How can a binder grip a surface where acidic side chains, which prefer to stay in water, lie among greasy patches and exposed strand backbone? A nanobody faces this problem on the bacterial glycine cleavage system H protein.

Target sequence: MKFTEEHEWLREEDGEMVVGITIHAAEQLGDVVFVELPEEGTVVSKDDEVVVIESVKAASDILAPVDGEITEVNSALADNPSLVNEDPQGDAWFFKMKISDPSQLDEFMDEAGYQKFIG

Starting nanobody: EVQLVESGGGVVQPGGSLRLSCAASGFSISNYTLYWYRQAAGIERELIARIDDKGKTFYVDSVKGRFTISRDNSENTMYLQMNSLRAEDTGLYYCAAIDRGIRRWLHEFYWGQGTLVTVSS

Here is the predicted structure of the unmutated complex.
Amino acid sequence: MKFTEEHEWLREEDGEMVVGITIHAAEQLGDVVFVELPEEGTVVSKDDEVVVIESVKAASDILAPVDGEITEVNSALADNPSLVNEDPQGDAWFFKMKISDPSQLDEFMDEAGYQKFIG
Amino acid sequence: EVQLVESGGGVVQPGGSLRLSCAASGFSISNYTLYWYRQAAGIERELIARIDDKGKTFYVDSVKGRFTISRDNSENTMYLQMNSLRAEDTGLYYCAAIDRGIRRWLHEFYWGQGTLVTVSS
């Protein structure tokens, strides 16, 4: 599992990348009340804004961690945004994507590195 | 100085309509996402409607089809048209704004002071 400085986790599943936010990120947001997911089939570039997350006190975005194409979204999050707080690294995955260039993953942290990054 | 000032609240019978306004000063709303929240006595604020800088809207299910959010960037004002009002719509209505043009992990809201809507027979 890889982690970004933008508090995203990245997991490979069946040749695609699954993307979500960390427990730390969910705690910083507080009670999530709104999630806007991208359309499946959207072509993205690294750092494009792809998901909007809003809580009772704050807002954040999930950025595309790498170049690629969105293949699947977790529509349960739009219906039940609080799942982001309940199971951020499990059931609350946001989207899956195909990656154009796997070398873009080389800069990301493992879990130990991420834990040091957040302190 | 960034300010948001709500107006248009009042007392209305069930089934009635009200139009709320949110006038912004100290900044241009053109790059901002704008929101209506409401707060009934004794509970936390809840999101009810959202409009982004491109005019795309979102409504929670409890108001969908009855409320319409809009923005007029030339008047620096956001609106909420509320139709078919119900007793459960009673509460203090806040406008809020967030600058999506600044990239950060977390963005905190700018808030107005609120305008009271009372729906009673």
């Amino acid at each position: 599992m890889k982690f970004t400085e933008e508090h995203e986790w990245l997991r490979e599943e069946d040749g695609e990348m699954v993307v979500g936010i960390t427990i730390h990120a969910a705690e910083q947001l507080g009670d999530v009340v709104f999630v806007e997911l991208p359309e499946e089939g959207t072509v993205v570039s690294k750092d494009d804004e792809v998901v909007v997350i809003e809580s009772v006190k704050a807002a954040s975005d999930i950025l595309a961690p790498v170049d690629g194409e969105i293949t699947e979204v977790n529509s349960a999050l739009a219906d039940n945004p609080s799942l982001v707080n309940e199971d951020p690294q499990g059931d609350a995955w946001f989207f899956k994507m195909k990656i154009s260039d796997p070398s873009q993953l080389d800069e990301f942290m493992d879990e130990a590195g991420y834990q040091k990054f957040i302190g | 100085e960034v300010q948001l000032v709500e107006s248009g609240g009042g007392v209305v019978q069930p089934g009635g309509s009200l139009r709320l306004s949110c006038a912004a000063s100290g900044f241009s709303i053109s790059n901002y996402t704008l929101y209506w929240y409401r707060q009934a006595a004794g509970i936390e604020r809840e999101l009810i409607a959202r409009i982004d800088d491109k005019g795309k809207t979102f409504y929670v299910d409890s108001v969908k089809g009855r409320f319409t959010i809009s923005r007029d960037n030339s008047e620096n004002t956001m609106y909420l048209q509320m139709n078919s009002l119900r007793a459960e719509d009673t509460g203090l209505y806040y406008c809020a704004a967030i600058d999506r043009g600044i990239r950060r992990w977390l963005h905190e809201f700018y808030w107005g002071q609120g305008t009271l809507v009372t729906v009673s027979s």

All structures and binding effects here are computed, not measured. Numbering runs sequentially along each chain, not by an antibody scheme, and residues belong to the nanobody unless marked as the target's. Each mutant is built on and compared with the baseline, the best design so far.

Q: Would changing threonine 33 to asparagine let the mutant outcompete the starting baseline?

A: No, it is predicted to lose. Thr33, in CDR1, only grazes target Glu54, and with asparagine no reliable binding pose emerges. So slight a contact does not explain the loss.

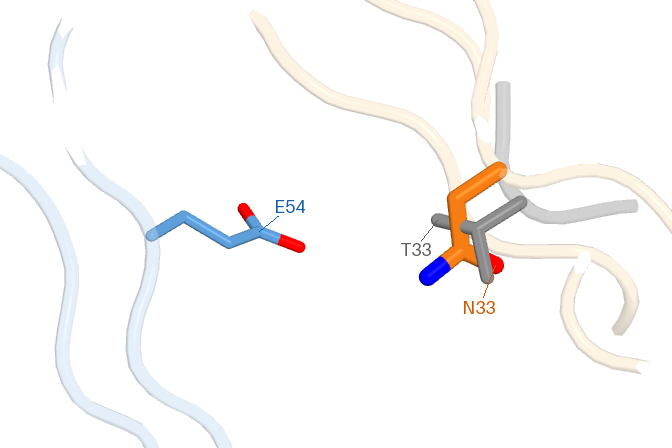
Threonine 33 to asparagine near target Glu54, with the old side chain gray, the new one orange and the target blue. Only one of the repeated predictions is pictured each time, with dashes for its possible hydrogen bonds; the text counts only contacts that most of the models share.

Q: Does histidine 107 to arginine improve binding?

A: Yes, a predicted improvement, and it enters the baseline. This CDR3 position keeps its backbone hydrogen bond to target Ala59 and adds a salt bridge to target Asp61, which probably favors the longer, reliably positive side chain. Meanwhile Arg100 trades its bridge to target Glu54 for one to target Glu49.

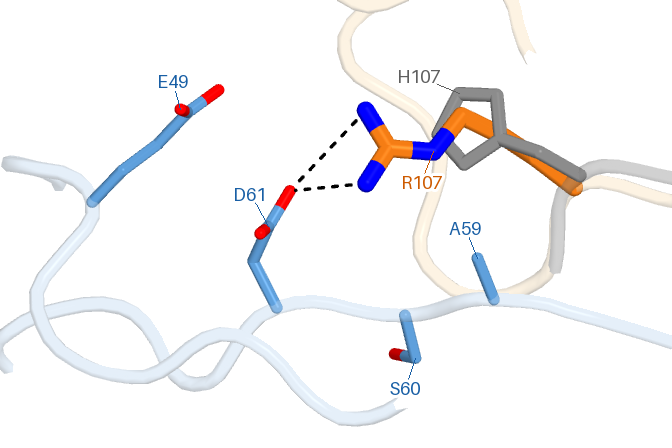
Histidine 107 to arginine, with target Glu49, Ala59, Ser60 and Asp61.

Q: Any binding penalty from lysine 56 to arginine with phenylalanine 58 to tryptophan?

A: None is predicted, and no bonus either, so the baseline stays. In CDR2, position 56 gives up its salt bridge to target Glu36, while either ring at 58 rests against target Phe34. That bridge may contribute little.

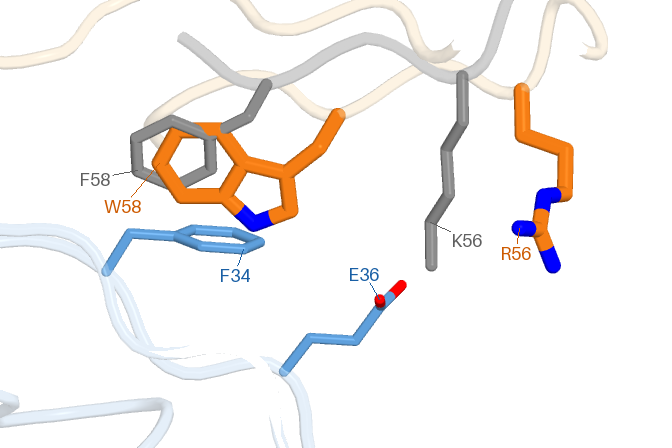
Lysine 56 to arginine and phenylalanine 58 to tryptophan, with target Phe34 and Glu36.

Q: Would phenylalanine 58 to tryptophan plus arginine 100 to lysine beat the baseline?

A: No, this mutant is expected to lose. Trp58 still meets target Phe34, and Lys100 in CDR3 still bridges target Glu49 and Asp61. Arg103 leaves target Leu63, but the contacts offer no clear cause.

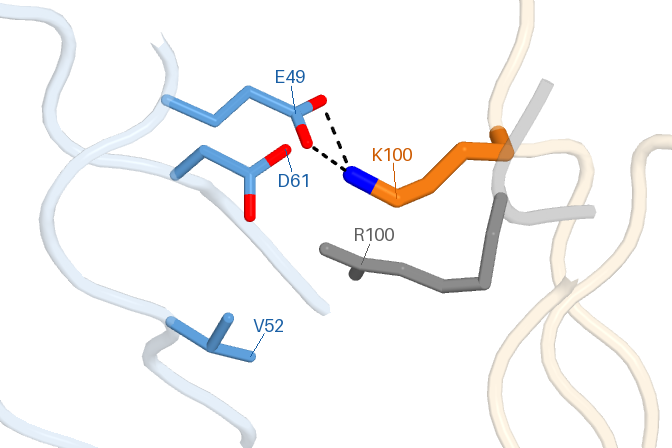
Arginine 100 to lysine, with target Glu49, Val52 and Asp61.

Q: Is tryptophan 105 to leucine with arginine 107 to tyrosine an improvement?

A: No, a large predicted regression, with no dependable pose. In the baseline's CDR3, Trp105 lies against target His7, Ala25 and Ser60, and Arg107 pairs with target Asp61. Losing the broad ring, the charge or both could be responsible.

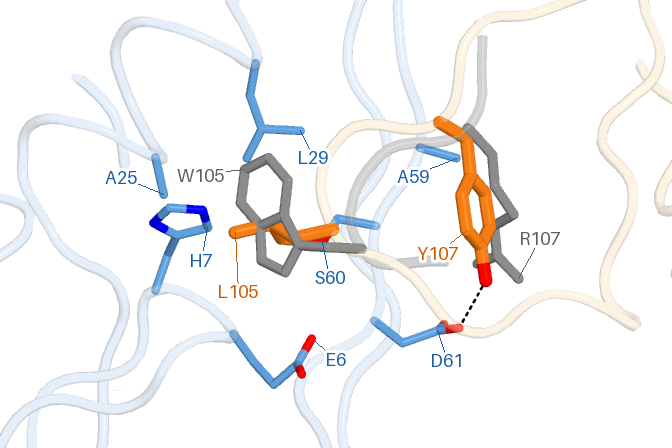
Tryptophan 105 to leucine and arginine 107 to tyrosine, with target His7, Ala25, Ala59, Ser60 and Asp61.

Q: Any penalty from threonine 33 to valine?

A: Yes, a computed penalty. Valine loses the light touch on target Glu54, and Arg103 again leaves target Leu63. Since asparagine also fares worse, threonine's combination of a hydroxyl and a small branched shape may matter.

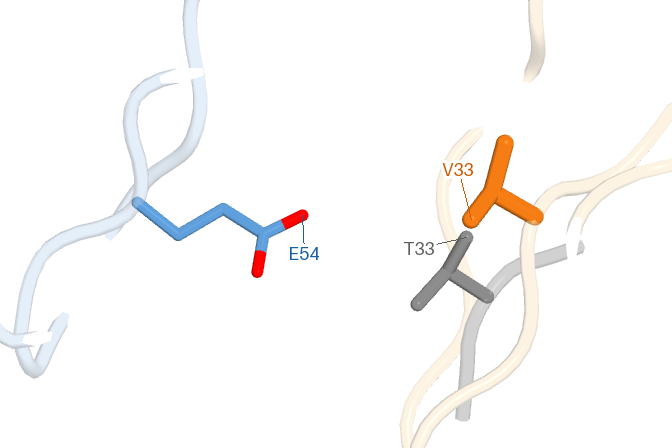
Threonine 33 to valine, with target Glu54.

Q: Would arginine 100 to lysine alone outcompete the baseline?

A: No, it is predicted to fall behind. Arginine bridges target Glu49 and Asp61, whereas this mutant has no convincing pose. Arginine's broader charged group may span the two acids more easily in this version of the loop.

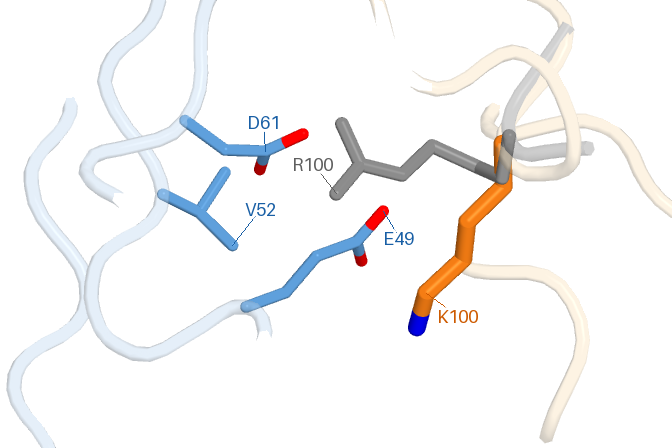
Arginine 100 to lysine, laid onto the earlier design's pose, with target Glu49, Val52 and Asp61.

Q: Does arginine 103 to histidine with glutamate 108 to serine improve binding?

A: No, modelled binding is neither better nor worse, and neither CDR3 replacement is kept. Arg103 hydrogen-bonds to the backbone of target Asp47 and touches target Leu63; histidine instead contacts and hydrogen-bonds to target Glu49, perhaps an even trade. Position 108 only brushes the target either way.

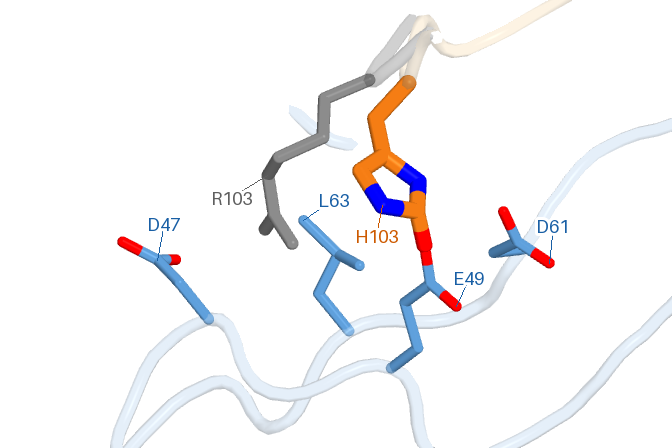
Arginine 103 to histidine, with target Asp47, Glu49, Asp61 and Leu63.

Q: Any penalty from leucine 106 to serine?

A: Yes, a large predicted one, with no reliable pose. Leu106, in CDR3, nestles against target Gln28, Leu29 and Ala58. Small, polar serine probably cannot cover this largely nonpolar patch.

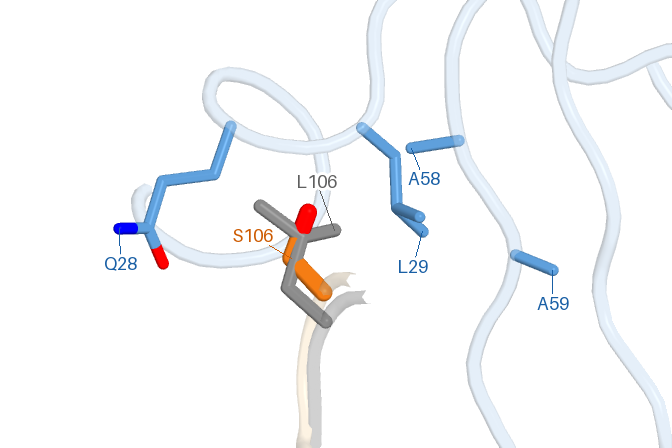
Leucine 106 to serine, with target Gln28, Leu29, Ala58 and Ala59.

Q: Would isoleucine 98 to asparagine outcompete the baseline?

A: Yes, by a wide predicted margin, making this mutant the new baseline. Isoleucine at this CDR3 position presses on target Ala59, while asparagine merely skims it. Arg107 now settles against that alanine, and Arg103 leaves target Leu63. The loop may seat better with less bulk here, though the contacts hardly explain so large a gain.

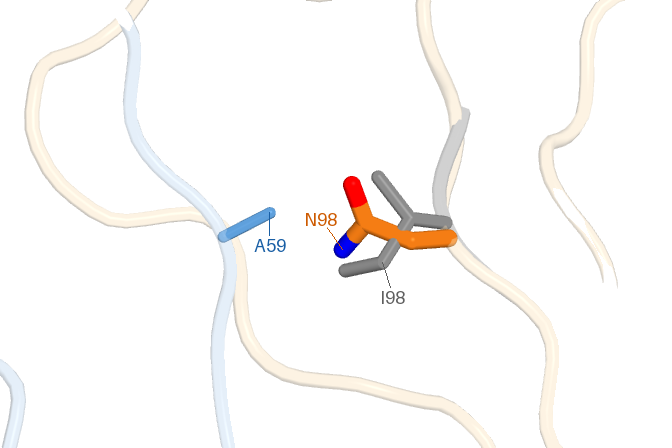
Isoleucine 98 to asparagine, with target Ala59.

Q: Is arginine 103 to leucine with arginine 107 to asparagine an improvement?

A: No, a severe computed regression, without a trustworthy pose. The replacements remove the arginines that engage the target's Asp47 backbone and Asp61 side chain. Earlier mutants make position 107 the likelier cause, but this pair cannot settle it.

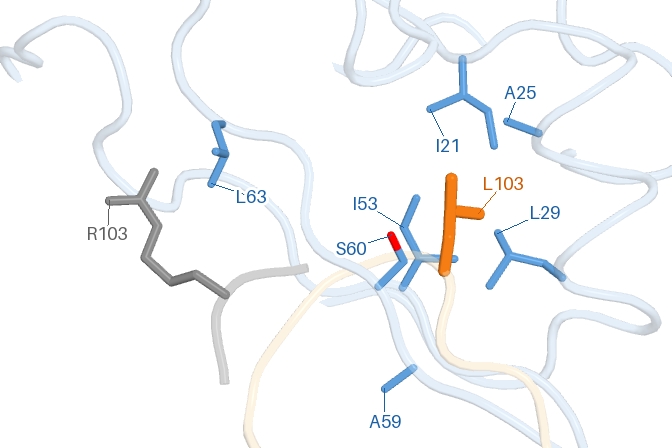
Arginine 103 to leucine, laid onto the earlier design's pose, with target residues including Ile21, Leu29, Ile53 and Leu63.

Q: Any penalty from arginine 100 to lysine with phenylalanine 109 to isoleucine?

A: None; the prediction is a bonus, and both carry forward. Lys100 keeps both salt bridges. In CDR3, Ile109 still touches target Lys57 and Ala58, exchanges target Ala59 for Val56, and loses a backbone hydrogen bond to target Lys57. Framework Trp111 now contacts target Val56 and hydrogen-bonds to its backbone, and Asn98 closes on target Ala59, although Tyr37 loses its bond to target Ser55.

Lysine alone loses on an earlier baseline, so repacking around Ile109 may drive the gain, but that replacement is never tested separately.

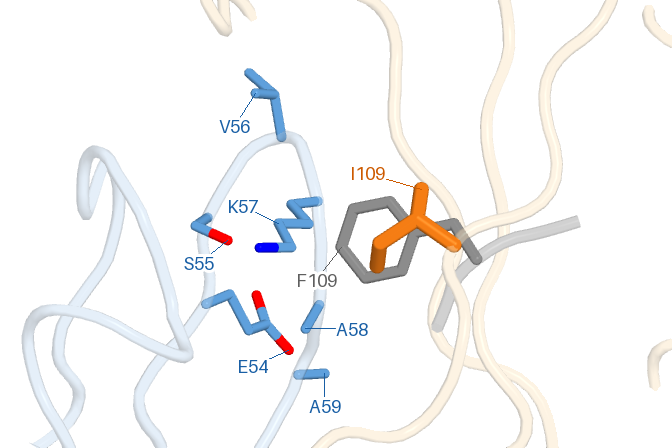
Phenylalanine 109 to isoleucine, with target Glu54 through Ala59.

Q: Would arginine 50 to glutamate beat the baseline?

A: No, it is expected to lose heavily, and no credible pose emerges. Arg50, in CDR2, leans on target Phe34 and forms a salt bridge with target Glu54. Reversing the charge probably turns that attraction into repulsion.

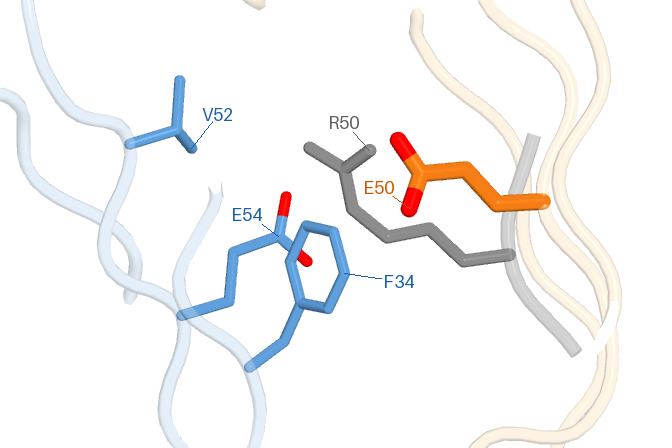
Arginine 50 to glutamate, with target Phe34, Val52 and Glu54.

Q: Does tyrosine 35 to arginine with arginine 50 to leucine improve binding?

A: No, a large predicted regression. Tyr35, in CDR1, hydrogen-bonds to target Glu54. Arg35 instead forms a salt bridge there and bonds to nearby target backbone, while Leu50 touches target Phe34 and Glu54. However, Lys100 loses target Asp61, and the hold of Ile109 and Trp111 on target Val56 loosens. Moving the charge may disturb CDR3, outweighing the new local bonds.

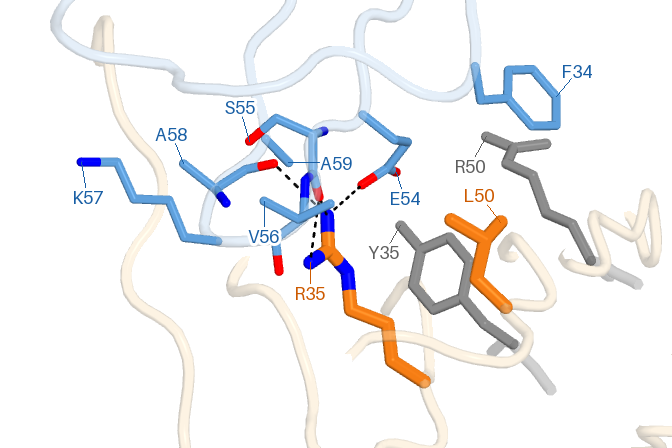
Tyrosine 35 to arginine and arginine 50 to leucine, with target Phe34 and Glu54 through Ala59.

Q: Any penalty from isoleucine 102 to asparagine with arginine 104 to glutamate?

A: None; it is a computed bonus, and both join the baseline. In CDR3, Ile102 has no lasting target contact and Arg104 only grazes target Ala59 through Asp61; neither new residue holds a contact. Ile109 gains a backbone hydrogen bond to target Lys57. Trp105 swaps its hydrogen bond to target Gln28 for packing and stops resting on target Leu29 and Ser60. The benefit may be indirect, through loop shape.

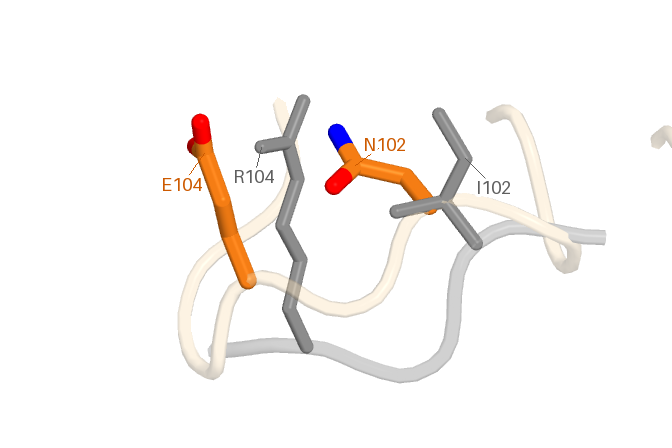
Isoleucine 102 to asparagine and arginine 104 to glutamate, with no target residue close enough to draw.

Q: Would phenylalanine 58 to tryptophan alone outcompete the baseline?

A: Plausibly not; they are predicted to be evenly matched, so phenylalanine stays. Both rings meet target Phe34, while the mutant's framework Leu47 loses contact with target Val33. The larger ring seems to add nothing overall.

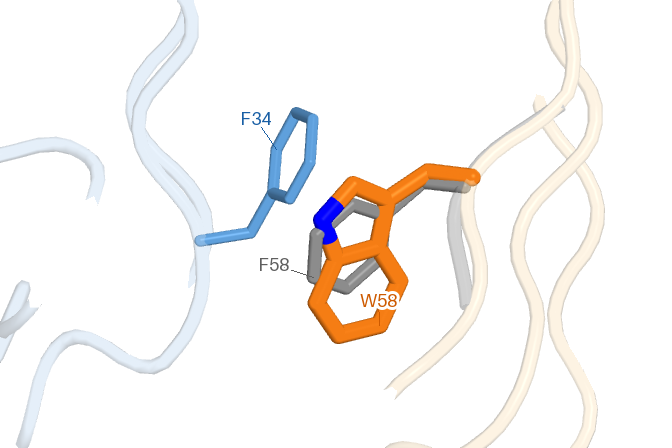
Phenylalanine 58 to tryptophan, with target Phe34.

The best design carries Asn98, Lys100, Asn102, Glu104, Arg107 and Ile109, all in CDR3. It is predicted to bind far better than the start, with a confidently modelled interface.

Final sequence: EVQLVESGGGVVQPGGSLRLSCAASGFSISNYTLYWYRQAAGIERELIARIDDKGKTFYVDSVKGRFTISRDNSENTMYLQMNSLRAEDTGLYYCAANDKGNREWLREIYWGQGTLVTVSS

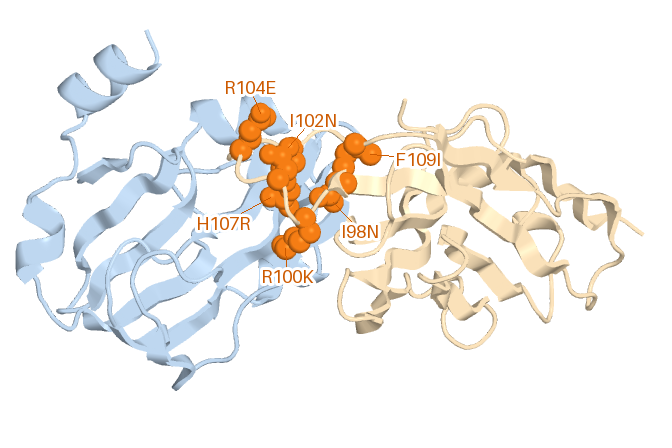
The final complex, with the target pale blue, the nanobody pale orange and side chains that differ from the start as orange spheres.

For this target, the predictions favor positive charges placed against particular acids: Arg50 at target Glu54, Arg107 at target Asp61, and position 100 between target Glu49 and Asp61, where lysine succeeds only alongside Asn98 and Ile109. They also favor substantial nonpolar side chains: Trp105 and Leu106 against the target's helix, Ile109 and Trp111 around target Val56, and an aromatic ring at 58 against target Phe34. Backbone hydrogen bonds from 105, 107 and 109 tie CDR3 to the target. Polar residues suit other places, with threonine at 33, tyrosine at 35, asparagine at 98, and Asn102 with Glu104 off the interface.

The predictions argue against an acid at 50, a small polar residue at 106, moving the charge from 50 to 35, and combinations that remove Arg107 along with Trp105 or Arg103.